User: The target is FlbD, a bacterial flagellar protein, or possibly one domain of it. Its sequence: MILLTRINGEAFALNPDLIERVEETPDTHITLVDGKHLMVTESLNDVIDAIRRDRATVLALASEVADEVIAADDPEDPNVVPLTTRR

The starting binder is a 93-residue minibinder: HNYRAEFAREFRRMARFFAREFRRAVRGSPFARRWRRRFKRKLRILERLFRRYIRRNPIRSRADLLDLLYFARRVQLAIFLKLLAQIRREEAQ

Co-folded model of the target and the binder:
């Protein structure tokens, strides 16, 4: 989710995966994949940076969860069980 | 709509895809069967974590479902890549 501001000053959260196109002519206009249009106060570059930061955050969190799962104790883990007891 | 059940079905579908790709990726390793078992166990651990999370944080909309599935897919991919990197390091000696 990214936090944006409508031209009337109202804050809202948008799922960036729903964005089809962002244009600045001169106001920032977001076209969603369902054809809906949004006008926001953020610049084109601000919206791009927000999307990039959201994606980086999701990837960082996914990496942290993956590390926790990989580190989880599992006595059947090949790296813990000697090869001579292989099943 | 039962979003919890739909999440579980889609999670398993994605997990089966990654398990097939992992089998291909470790083909030729003398320990391929052991690595495949480890990968599948890690995906089962991950499924239990998401099941517990959903119990505490019920999915309330299709948008929430899709967001959570997107995140789950990213975690499955991260486990896949990290385990492959580990295998390549250990078998390269």
């Amino acid at each position: 989710m990214i936090l944006l501001t409508r031209i009337n000053g109202e804050a809202f959260a948008l799922n960036p995966d729903l964005i089809e196109r962002v244009e600045e002519t001169p106001d920032t206009h977001i076209t969603l994949v369902d054809g809906k249009h949004l006008m926001v106060t953020e610049s084109l570059n601000d919206v791009i940076d927000a999307i990039r930061r959201d994606r980086a955050t999701v990837l960082a969190l996914a990496s942290e969860v993956a590390d926790e799962v990989i580190a989880a104790d599992d006595p059947e883990d090949p790296n813990v069980v000697p090869l001579t007891t292989r099943r | 709509h039962n979003y919890r059940a739909e999440f579980a079905r889609e999670f398993r579908r994605m997990a089966r895809f990654f398990a097939r790709e992992f089998r291909r990726a470790v083909r030729g390793s003398p320990f391929a069967r052991r690595w495949r078992r480890r990968f599948k166990r890690k995906l089962r651990i991950l499924e239990r974590l998401f099941r517990r999370y959903i119990r505490r944080n019920p999915i309330r909309s299709r948008a929430d479902l899709l967001d959570l599935l997107y995140f789950a897919r990213r975690v499955q991919l991260a486990i896949f890549l990290k385990l492959l990197a580990q295998i390549r390091r250990e078998e390269a000696q």

What is the site like?

Model: It centres on a target helix with a hydrophobic face of Val58, Leu59, Leu61, Ala62, Val65, Ala66, Val69 and Ile70, followed by an acidic loop. The binder meets it with its second and third helices. All structures and binding effects here are computed predictions, not measurements. Each step is compared with the parent, the best design so far.

User: Step 1 makes p.Arg41Lys, p.Phe71Ile, p.Lys82Arg and p.Gln86Asn. What do the old residues touch, and what happens?

Model: Arg41 grazes target Asp74, Phe71 lies against Leu61, Ala62 and Val65, and Gln86 has no stable contact. Lys82 hydrogen-bonds to target Ser63, pairs with Asp67 and rests on Ala66 and Ile70. Predicted affinity decreases, so the parent stays. Ile71 only brushes Leu61, and Arg82 keeps just target Asp67 and Ile70. Thinner packing may be responsible, but no change is isolated.

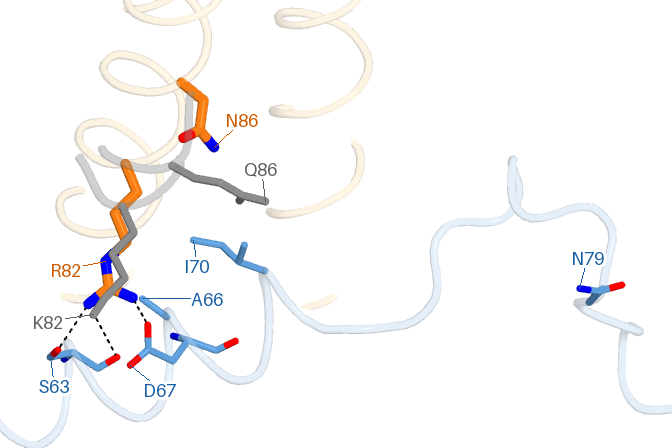
Changes p.Lys82Arg and p.Gln86Asn with target Ser63, Ala66, Asp67 and Ile70, old side chains in gray, new ones in orange and target residues in blue. In every panel, a dashed line is a polar contact in that particular model; a bond that most other predictions lack is treated as absent in the text.

User: What about step 2, with p.Phe31Tyr, p.Arg34Phe, p.Trp35Phe and p.Glu90Lys?

Model: None of these residues holds a contact with the target. Predicted binding is essentially unchanged, and the parent stays. The replacements make no lasting contact either, which probably explains it.

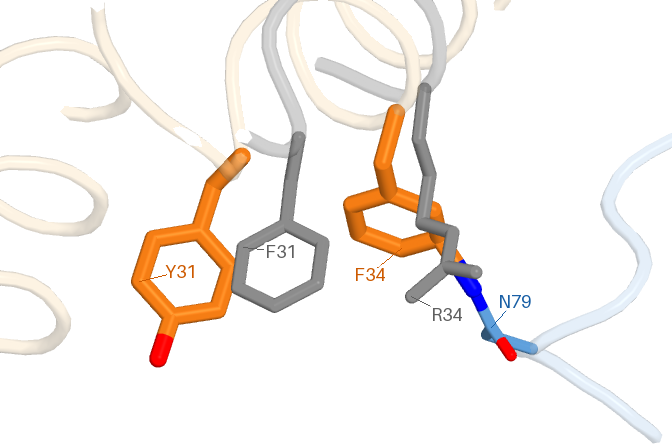
Changes p.Arg34Phe and p.Phe31Tyr with target Asn79, the old binder overlaid on the new pose.

User: Step 3 is p.Leu46Val alone.

Model: Leu46, in the second helix, sits against target Val69. Predicted affinity increases greatly, and this becomes the parent. Val46 still touches Val69, while binder Val75 loses target Ala66. A shorter side chain may let the helices settle together better, though the contacts do not explain so large a gain.

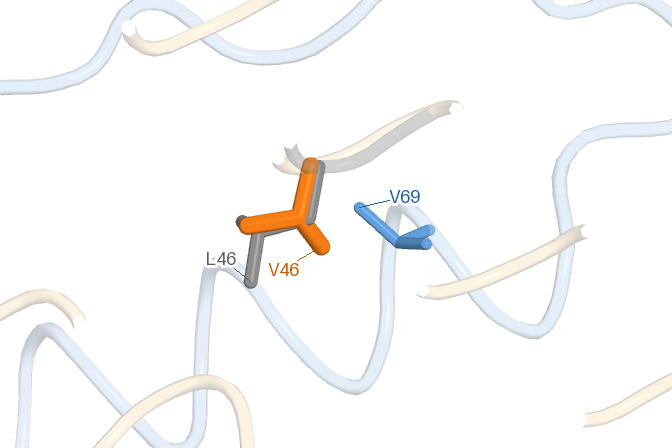
Change p.Leu46Val with target Val69, the old binder overlaid on the new pose.

User: Step 4 combines p.Arg52Ile, p.Tyr53Ile, p.Asp67Glu and p.Phe71Tyr.

Model: In this parent, Arg52 grazes target Val80, and Tyr53 rests on target Leu83 and Thr84. Binder Asp67 hydrogen-bonds to the backbone of target Met1, and Phe71 covers Leu61 and Ala62. The predicted effect is strongly negative, so the changes are dropped. Tyr71 keeps that packing, but the pose shifts, both isoleucines lose touch, and Glu67 lacks the hydrogen bond. Binder Ala63 also loses its backbone bond to target Asn15. Any of these losses could contribute.

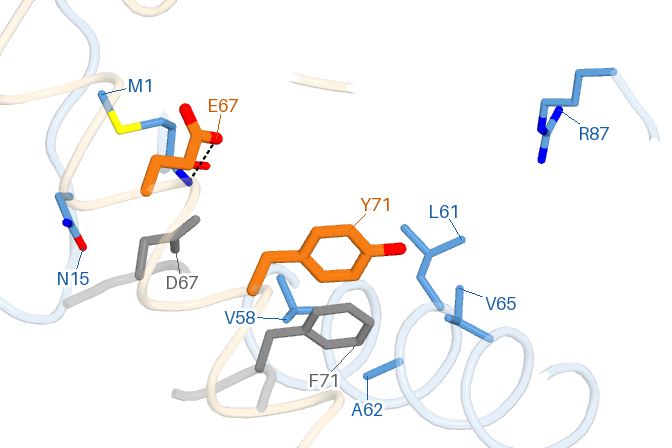
Changes p.Phe71Tyr and p.Asp67Glu with target Met1, Asn15, Leu61 and Ala62.

User: How does p.Tyr70Arg fare in step 5?

Model: Tyr70, in the third helix, leans on target Val58. Predicted binding is sharply reduced, and the parent stays. Arg70 forms salt bridges with target Asp17 and Asp54 but leaves Val58, and binder Asp67 loses its bond to Met1. Charge pairs near solvent apparently cannot replace the ring's fit.

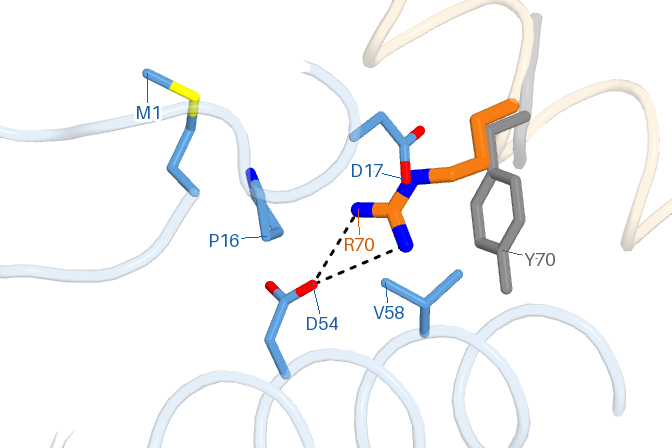
Change p.Tyr70Arg with target Met1, Asp17, Asp54 and Val58.

User: And p.Lys42Trp in step 6?

Model: Lys42 lies across target Val69 and Ile70 and hydrogen-bonds to the backbone of Val69, Ile70 and Ala72. The change is predicted to weaken binding greatly and is discarded. Trp42 keeps the packing and bonds to target Asp73, but the backbone bonds vanish and the pose moves. Lysine probably caps the end of the target helix, where free carbonyls welcome a positive hydrogen-bond donor.

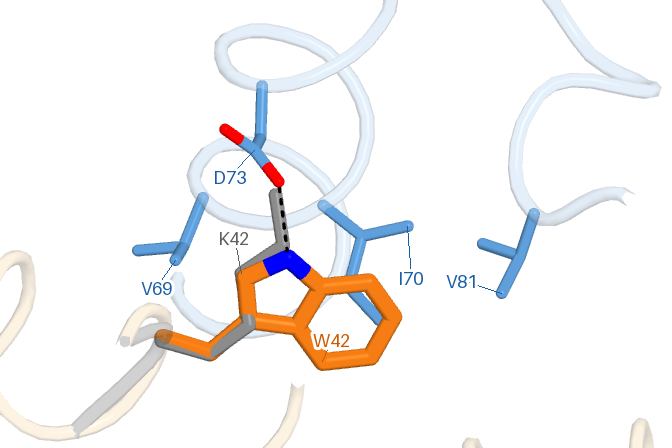
Change p.Lys42Trp with target Val69, Ile70 and Asp73, the old binder overlaid on the new pose.

User: Step 7 tries p.Phe71Thr.

Model: Phe71 contacts target Leu61 and Ala62. Predicted affinity is about the same, and the parent is retained. Thr71 touches Val58 instead, as binder Arg74 now does too. The ring thus seems dispensable, perhaps because the new packing compensates.

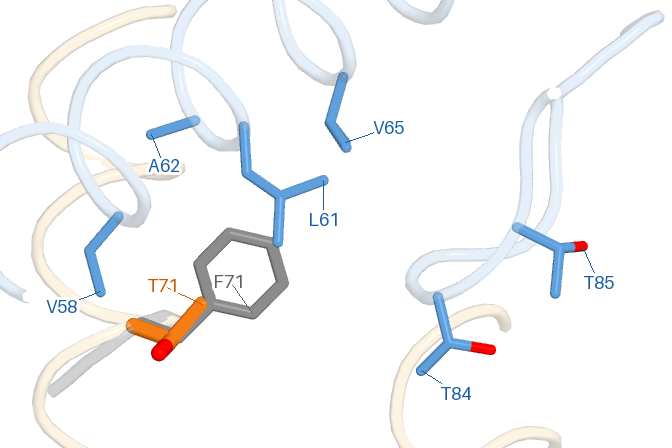
Change p.Phe71Thr with target Val58, Leu61, Ala62 and Val65.

User: Step 8 brings p.Leu49Ile, p.Leu66Phe, p.Tyr70Phe and p.Arg74Glu.

Model: Leu49 lightly touches target Val69, Val80, Val81 and Leu83, and Leu66 grazes Asn15 and Leu18. Tyr70 rests on Val58, and Arg74 on Leu59. Predicted affinity decreases steeply, so nothing is kept. Phe70 and Glu74 retain those partners, with Phe70 adding Asp17. However, Ile49 only skims Val69, Phe66 loses contact, and the bond from binder Ala63 to Asn15 disappears. The cause cannot be assigned to one change.

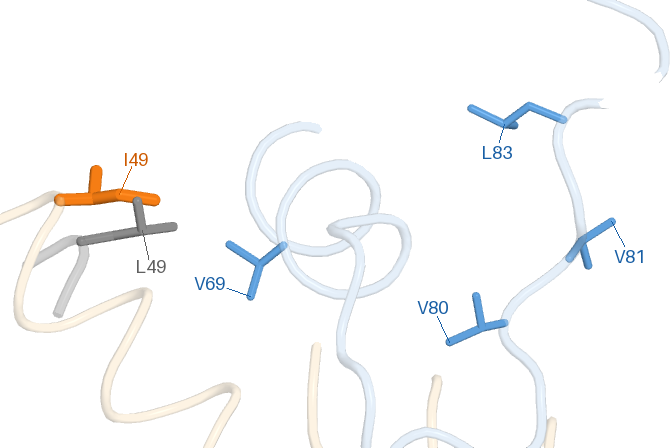
Change p.Leu49Ile with target Val69, Val80, Val81 and Leu83.

User: What does p.Tyr70Leu do in step 9?

Model: It replaces the ring that meets target Val58. The predicted effect is strongly negative, and the parent stays. Leu70 misses Val58 and just brushes Asp17, while the binder's bonds to Asn15 and Met1 are lost. Hydrophobicity alone seems insufficient, and tyrosine's shape may help seat this end of the helix.

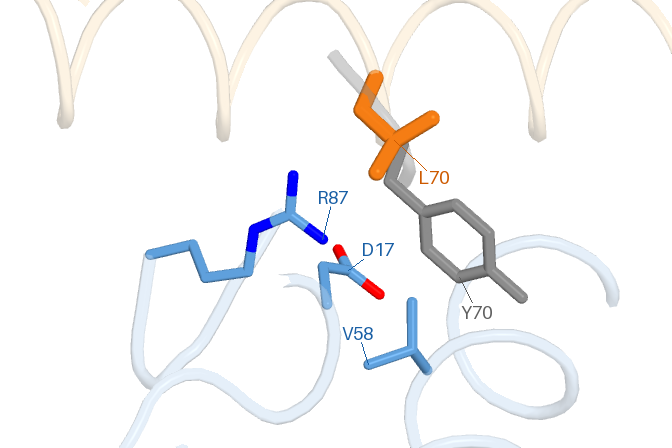
Change p.Tyr70Leu with target Asp17 and Val58.

User: Step 10 makes p.Lys42Arg, p.Ile45Leu, p.Ala63Gly and p.Leu83Ile.

Model: Lys42 caps the target helix, Ile45 touches Val69 and Pro75, Ala63 bonds to Asn15, and binder Leu83 meets Ile70. Predicted binding is much reduced, and the set is dropped. Gly63 and Ile83 keep their contacts, but Leu45 loses Pro75. Arg42 gains salt bridges to target Asp74 and Asp77 while giving up Ile70, and the pose shifts. An altered cap is one possible cause, and glycine could also loosen the binder's helix.

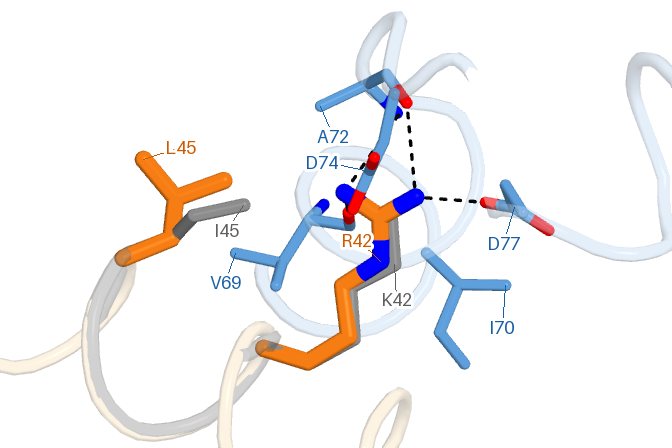
Changes p.Lys42Arg and p.Ile45Leu with target Val69, Ile70, Ala72, Asp74 and Asp77, the old binder overlaid on the new pose.

User: Step 11 is p.Lys42Ala.

Model: This removes the side chain that bonds to the backbone of target Val69, Ile70 and Ala72. Predicted affinity decreases drastically, and the parent stays. Ala42 touches only Val69, and the binder adopts a different pose. With both tryptophan and alanine faring poorly, the lysine cap looks like an anchor.

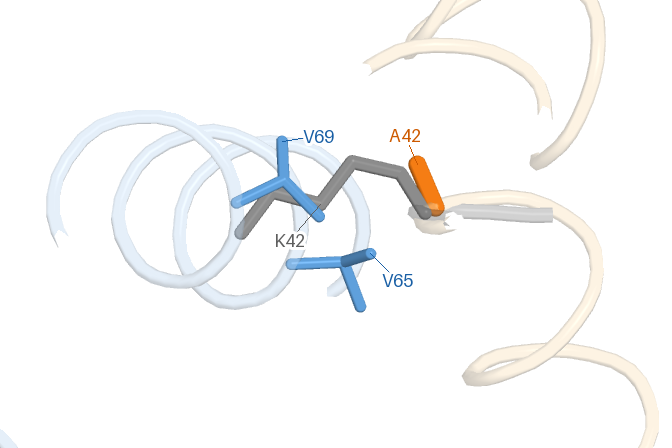
Change p.Lys42Ala with target Val65 and Val69, the old binder overlaid on the new pose.

User: Step 12 has p.Arg41Tyr, p.Arg74His, p.Ala78Met and p.Lys82Arg.

Model: Arg41 has no stable partner here, Arg74 touches target Leu59, and Ala78 skims Ala62, Ser63 and Ala66. Lys82 spans Ser63, Ala66, Asp67 and Ile70. The predicted effect is roughly neutral, so the parent remains. In a shifted pose, Tyr41 reaches target Asp74, His74 adds Val58, and Met78 sits on Ala62, while Arg82 again loses Ser63 and Ala66. Gains and losses may cancel.

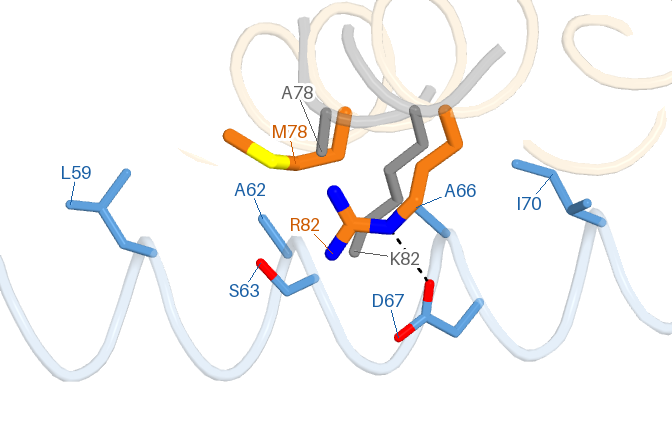
Changes p.Lys82Arg and p.Ala78Met with target Ala62, Ser63, Ala66, Asp67 and Ile70.

User: Step 13 combines p.Arg4Ala, p.Ile45Arg, p.Arg74Glu and p.Val75Thr.

Model: Arg4 makes no steady contact. Ile45 lies on target Val69 and Pro75, Arg74 on Leu59, and Val75 on Ala62 and Val65. Predicted binding is improved, and the new parent carries all four changes. Arg45 packs against Val69 and Ala72 and forms a salt bridge with target Asp74. Binder Glu74 covers Val58 and Leu59, Thr75 keeps Val65, and Arg38 gains a bond to the backbone of target Ile70. Arginine plausibly suits the border between hydrophobic helix and acidic loop, but the credit belongs to the set.

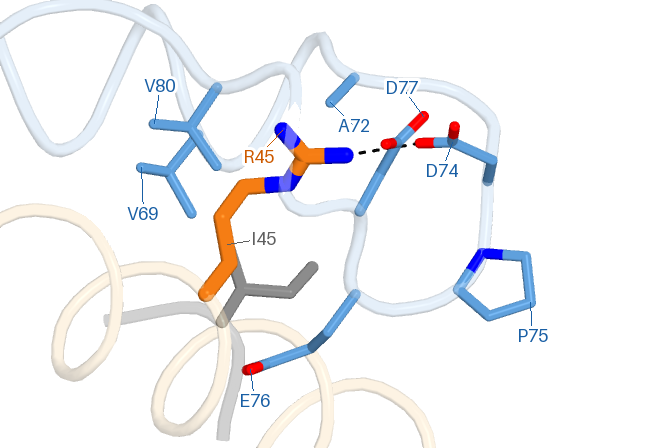
Change p.Ile45Arg with target Val69, Ala72, Asp74 and Pro75.

User: Step 14 takes p.Asp67Glu by itself.

Model: Binder Asp67 touches target Met1 and bonds to its backbone, close to the like-charged Asp54. The change is predicted to weaken binding severely and is not kept. Glu67 preserves these contacts, though Arg38 loses its bond to Ile70. The longer side chain may fit less well, which would agree with step 4, but the local contacts do not account for the drop.

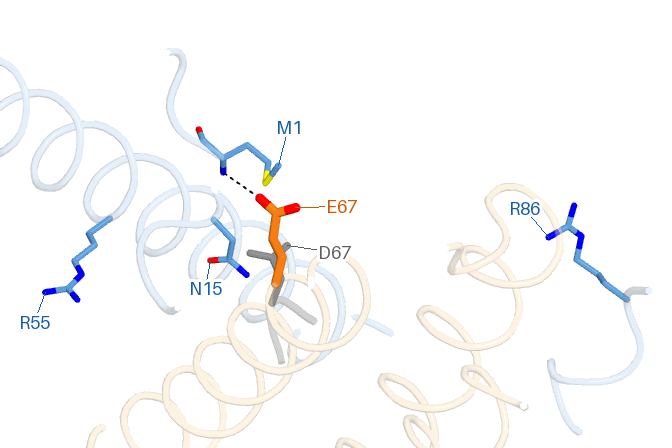
Change p.Asp67Glu with target Met1, Asn15 and Arg55.

User: What comes of p.Phe80Met in step 15?

Model: Phe80, in the third helix, has no regular target contact. Predicted affinity hardly moves, and the parent stays. Met80 is also off the interface, which likely explains the tolerance.

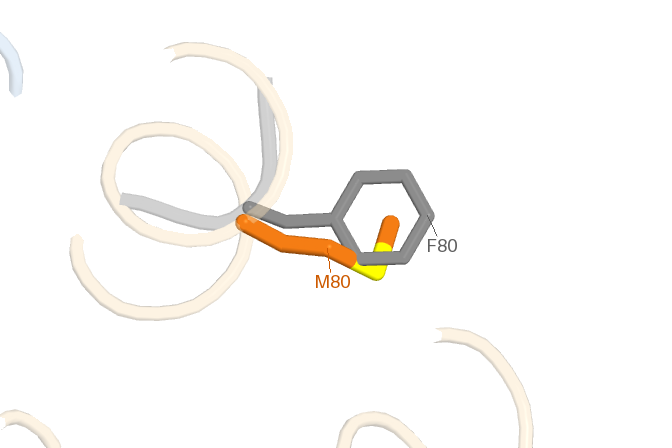
Change p.Phe80Met, with no target residue near enough to draw.

User: Step 16 makes p.Arg44Lys, p.Arg45Ile, p.Val46Leu and p.Tyr70Arg.

Model: Arg44 has no stable partner, Arg45 meets target Val69, Ala72 and Asp74, Val46 touches Val69, and Tyr70 lies on Arg55 and Val58. Predicted binding is reduced, so the parent stands. Leu46 keeps Val69, Ile45 cannot form the salt bridge, and Arg70 trades packing for bridges to Asp17 and Asp54. The result fits steps 3 and 5, without isolating position 45.

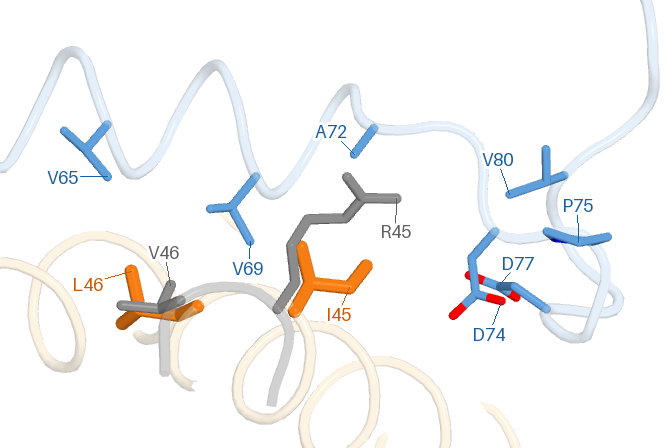
Changes p.Arg45Ile and p.Val46Leu with target Val69, Ala72 and Asp74.

User: Step 17 tries p.Arg41Tyr, p.Lys42Ala, p.Arg44Lys and p.Arg52Leu.

Model: Arg41 now rests on target Pro75 and Glu76, and Lys42 bonds to the backbone of Val69 and Ala72. Arg44 and Arg52 hold no contacts. The predicted effect is strongly negative, and the set is discarded. The variant has no reliable pose, so its contacts cannot be read. Given step 11, losing Lys42 is the likeliest cause.

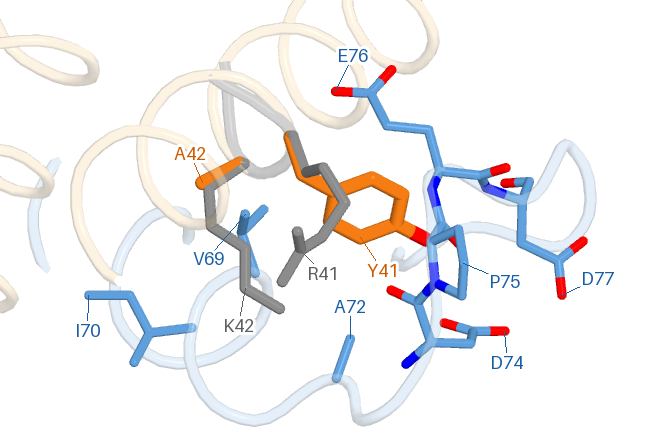
Changes p.Lys42Ala and p.Arg41Tyr with target Val69, Ile70, Ala72, Pro75 and Glu76, the variant overlaid on the earlier design's pose.

User: And step 18, p.Glu21Arg?

Model: Glu21, in the first helix, does not engage the target. Predicted binding is practically unchanged, and the parent stays. Arg21 finds no partner either, so the charge reversal probably goes unfelt.

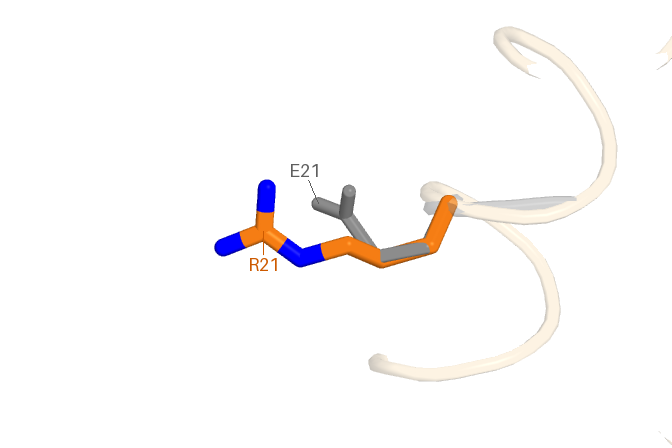
Change p.Glu21Arg, the old binder overlaid on the new pose, with no target residue near enough to draw.

User: Which design is best overall?

Model: The one from step 13, carrying p.Arg4Ala, p.Ile45Arg, p.Leu46Val, p.Arg74Glu and p.Val75Thr. Its modelled interface is confident, and its predicted binding is far better than the start's. Its sequence: HNYAAEFAREFRRMARFFAREFRRAVRGSPFARRWRRRFKRKLRRVERLFRRYIRRNPIRSRADLLDLLYFARETQLAIFLKLLAQIRREEAQ

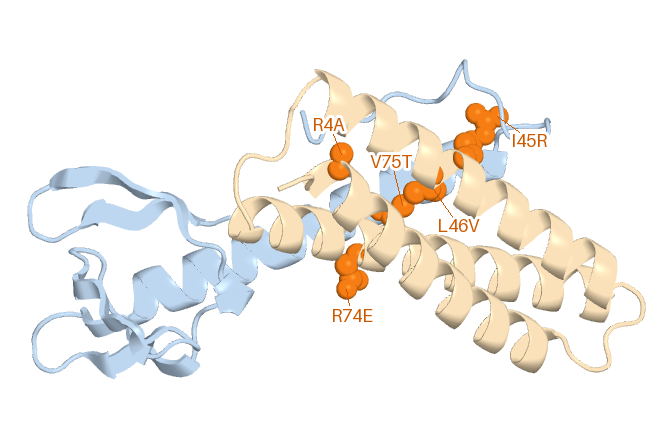
The final complex, with the target pale blue, the binder pale orange and side chains that differ from the start as orange spheres.

User: So what does this target want from a binder?

Model: The predictions favor a binder held at both ends of the target helix's hydrophobic face. At one end, they favor Lys42 capping the backbone, with the compact Val46 against target Val69. Arg45 beside the acidic loop fits too, though it succeeds only as part of a set. At the other end, they favor Tyr70 on target Val58 and the short Asp67 at target Met1.

Between these, binder Ile79, Lys82 and Leu83 cover target Ala66, Val69 and Ile70, with Lys82 adding polar bonds, although none is changed alone. Position 71 accepts threonine as well as phenylalanine, and the changes made wholly away from the interface matter little. The predictions argue against replacing Lys42, returning to leucine at 46, lengthening Asp67, or exchanging Tyr70 for leucine or arginine, even when new salt bridges form.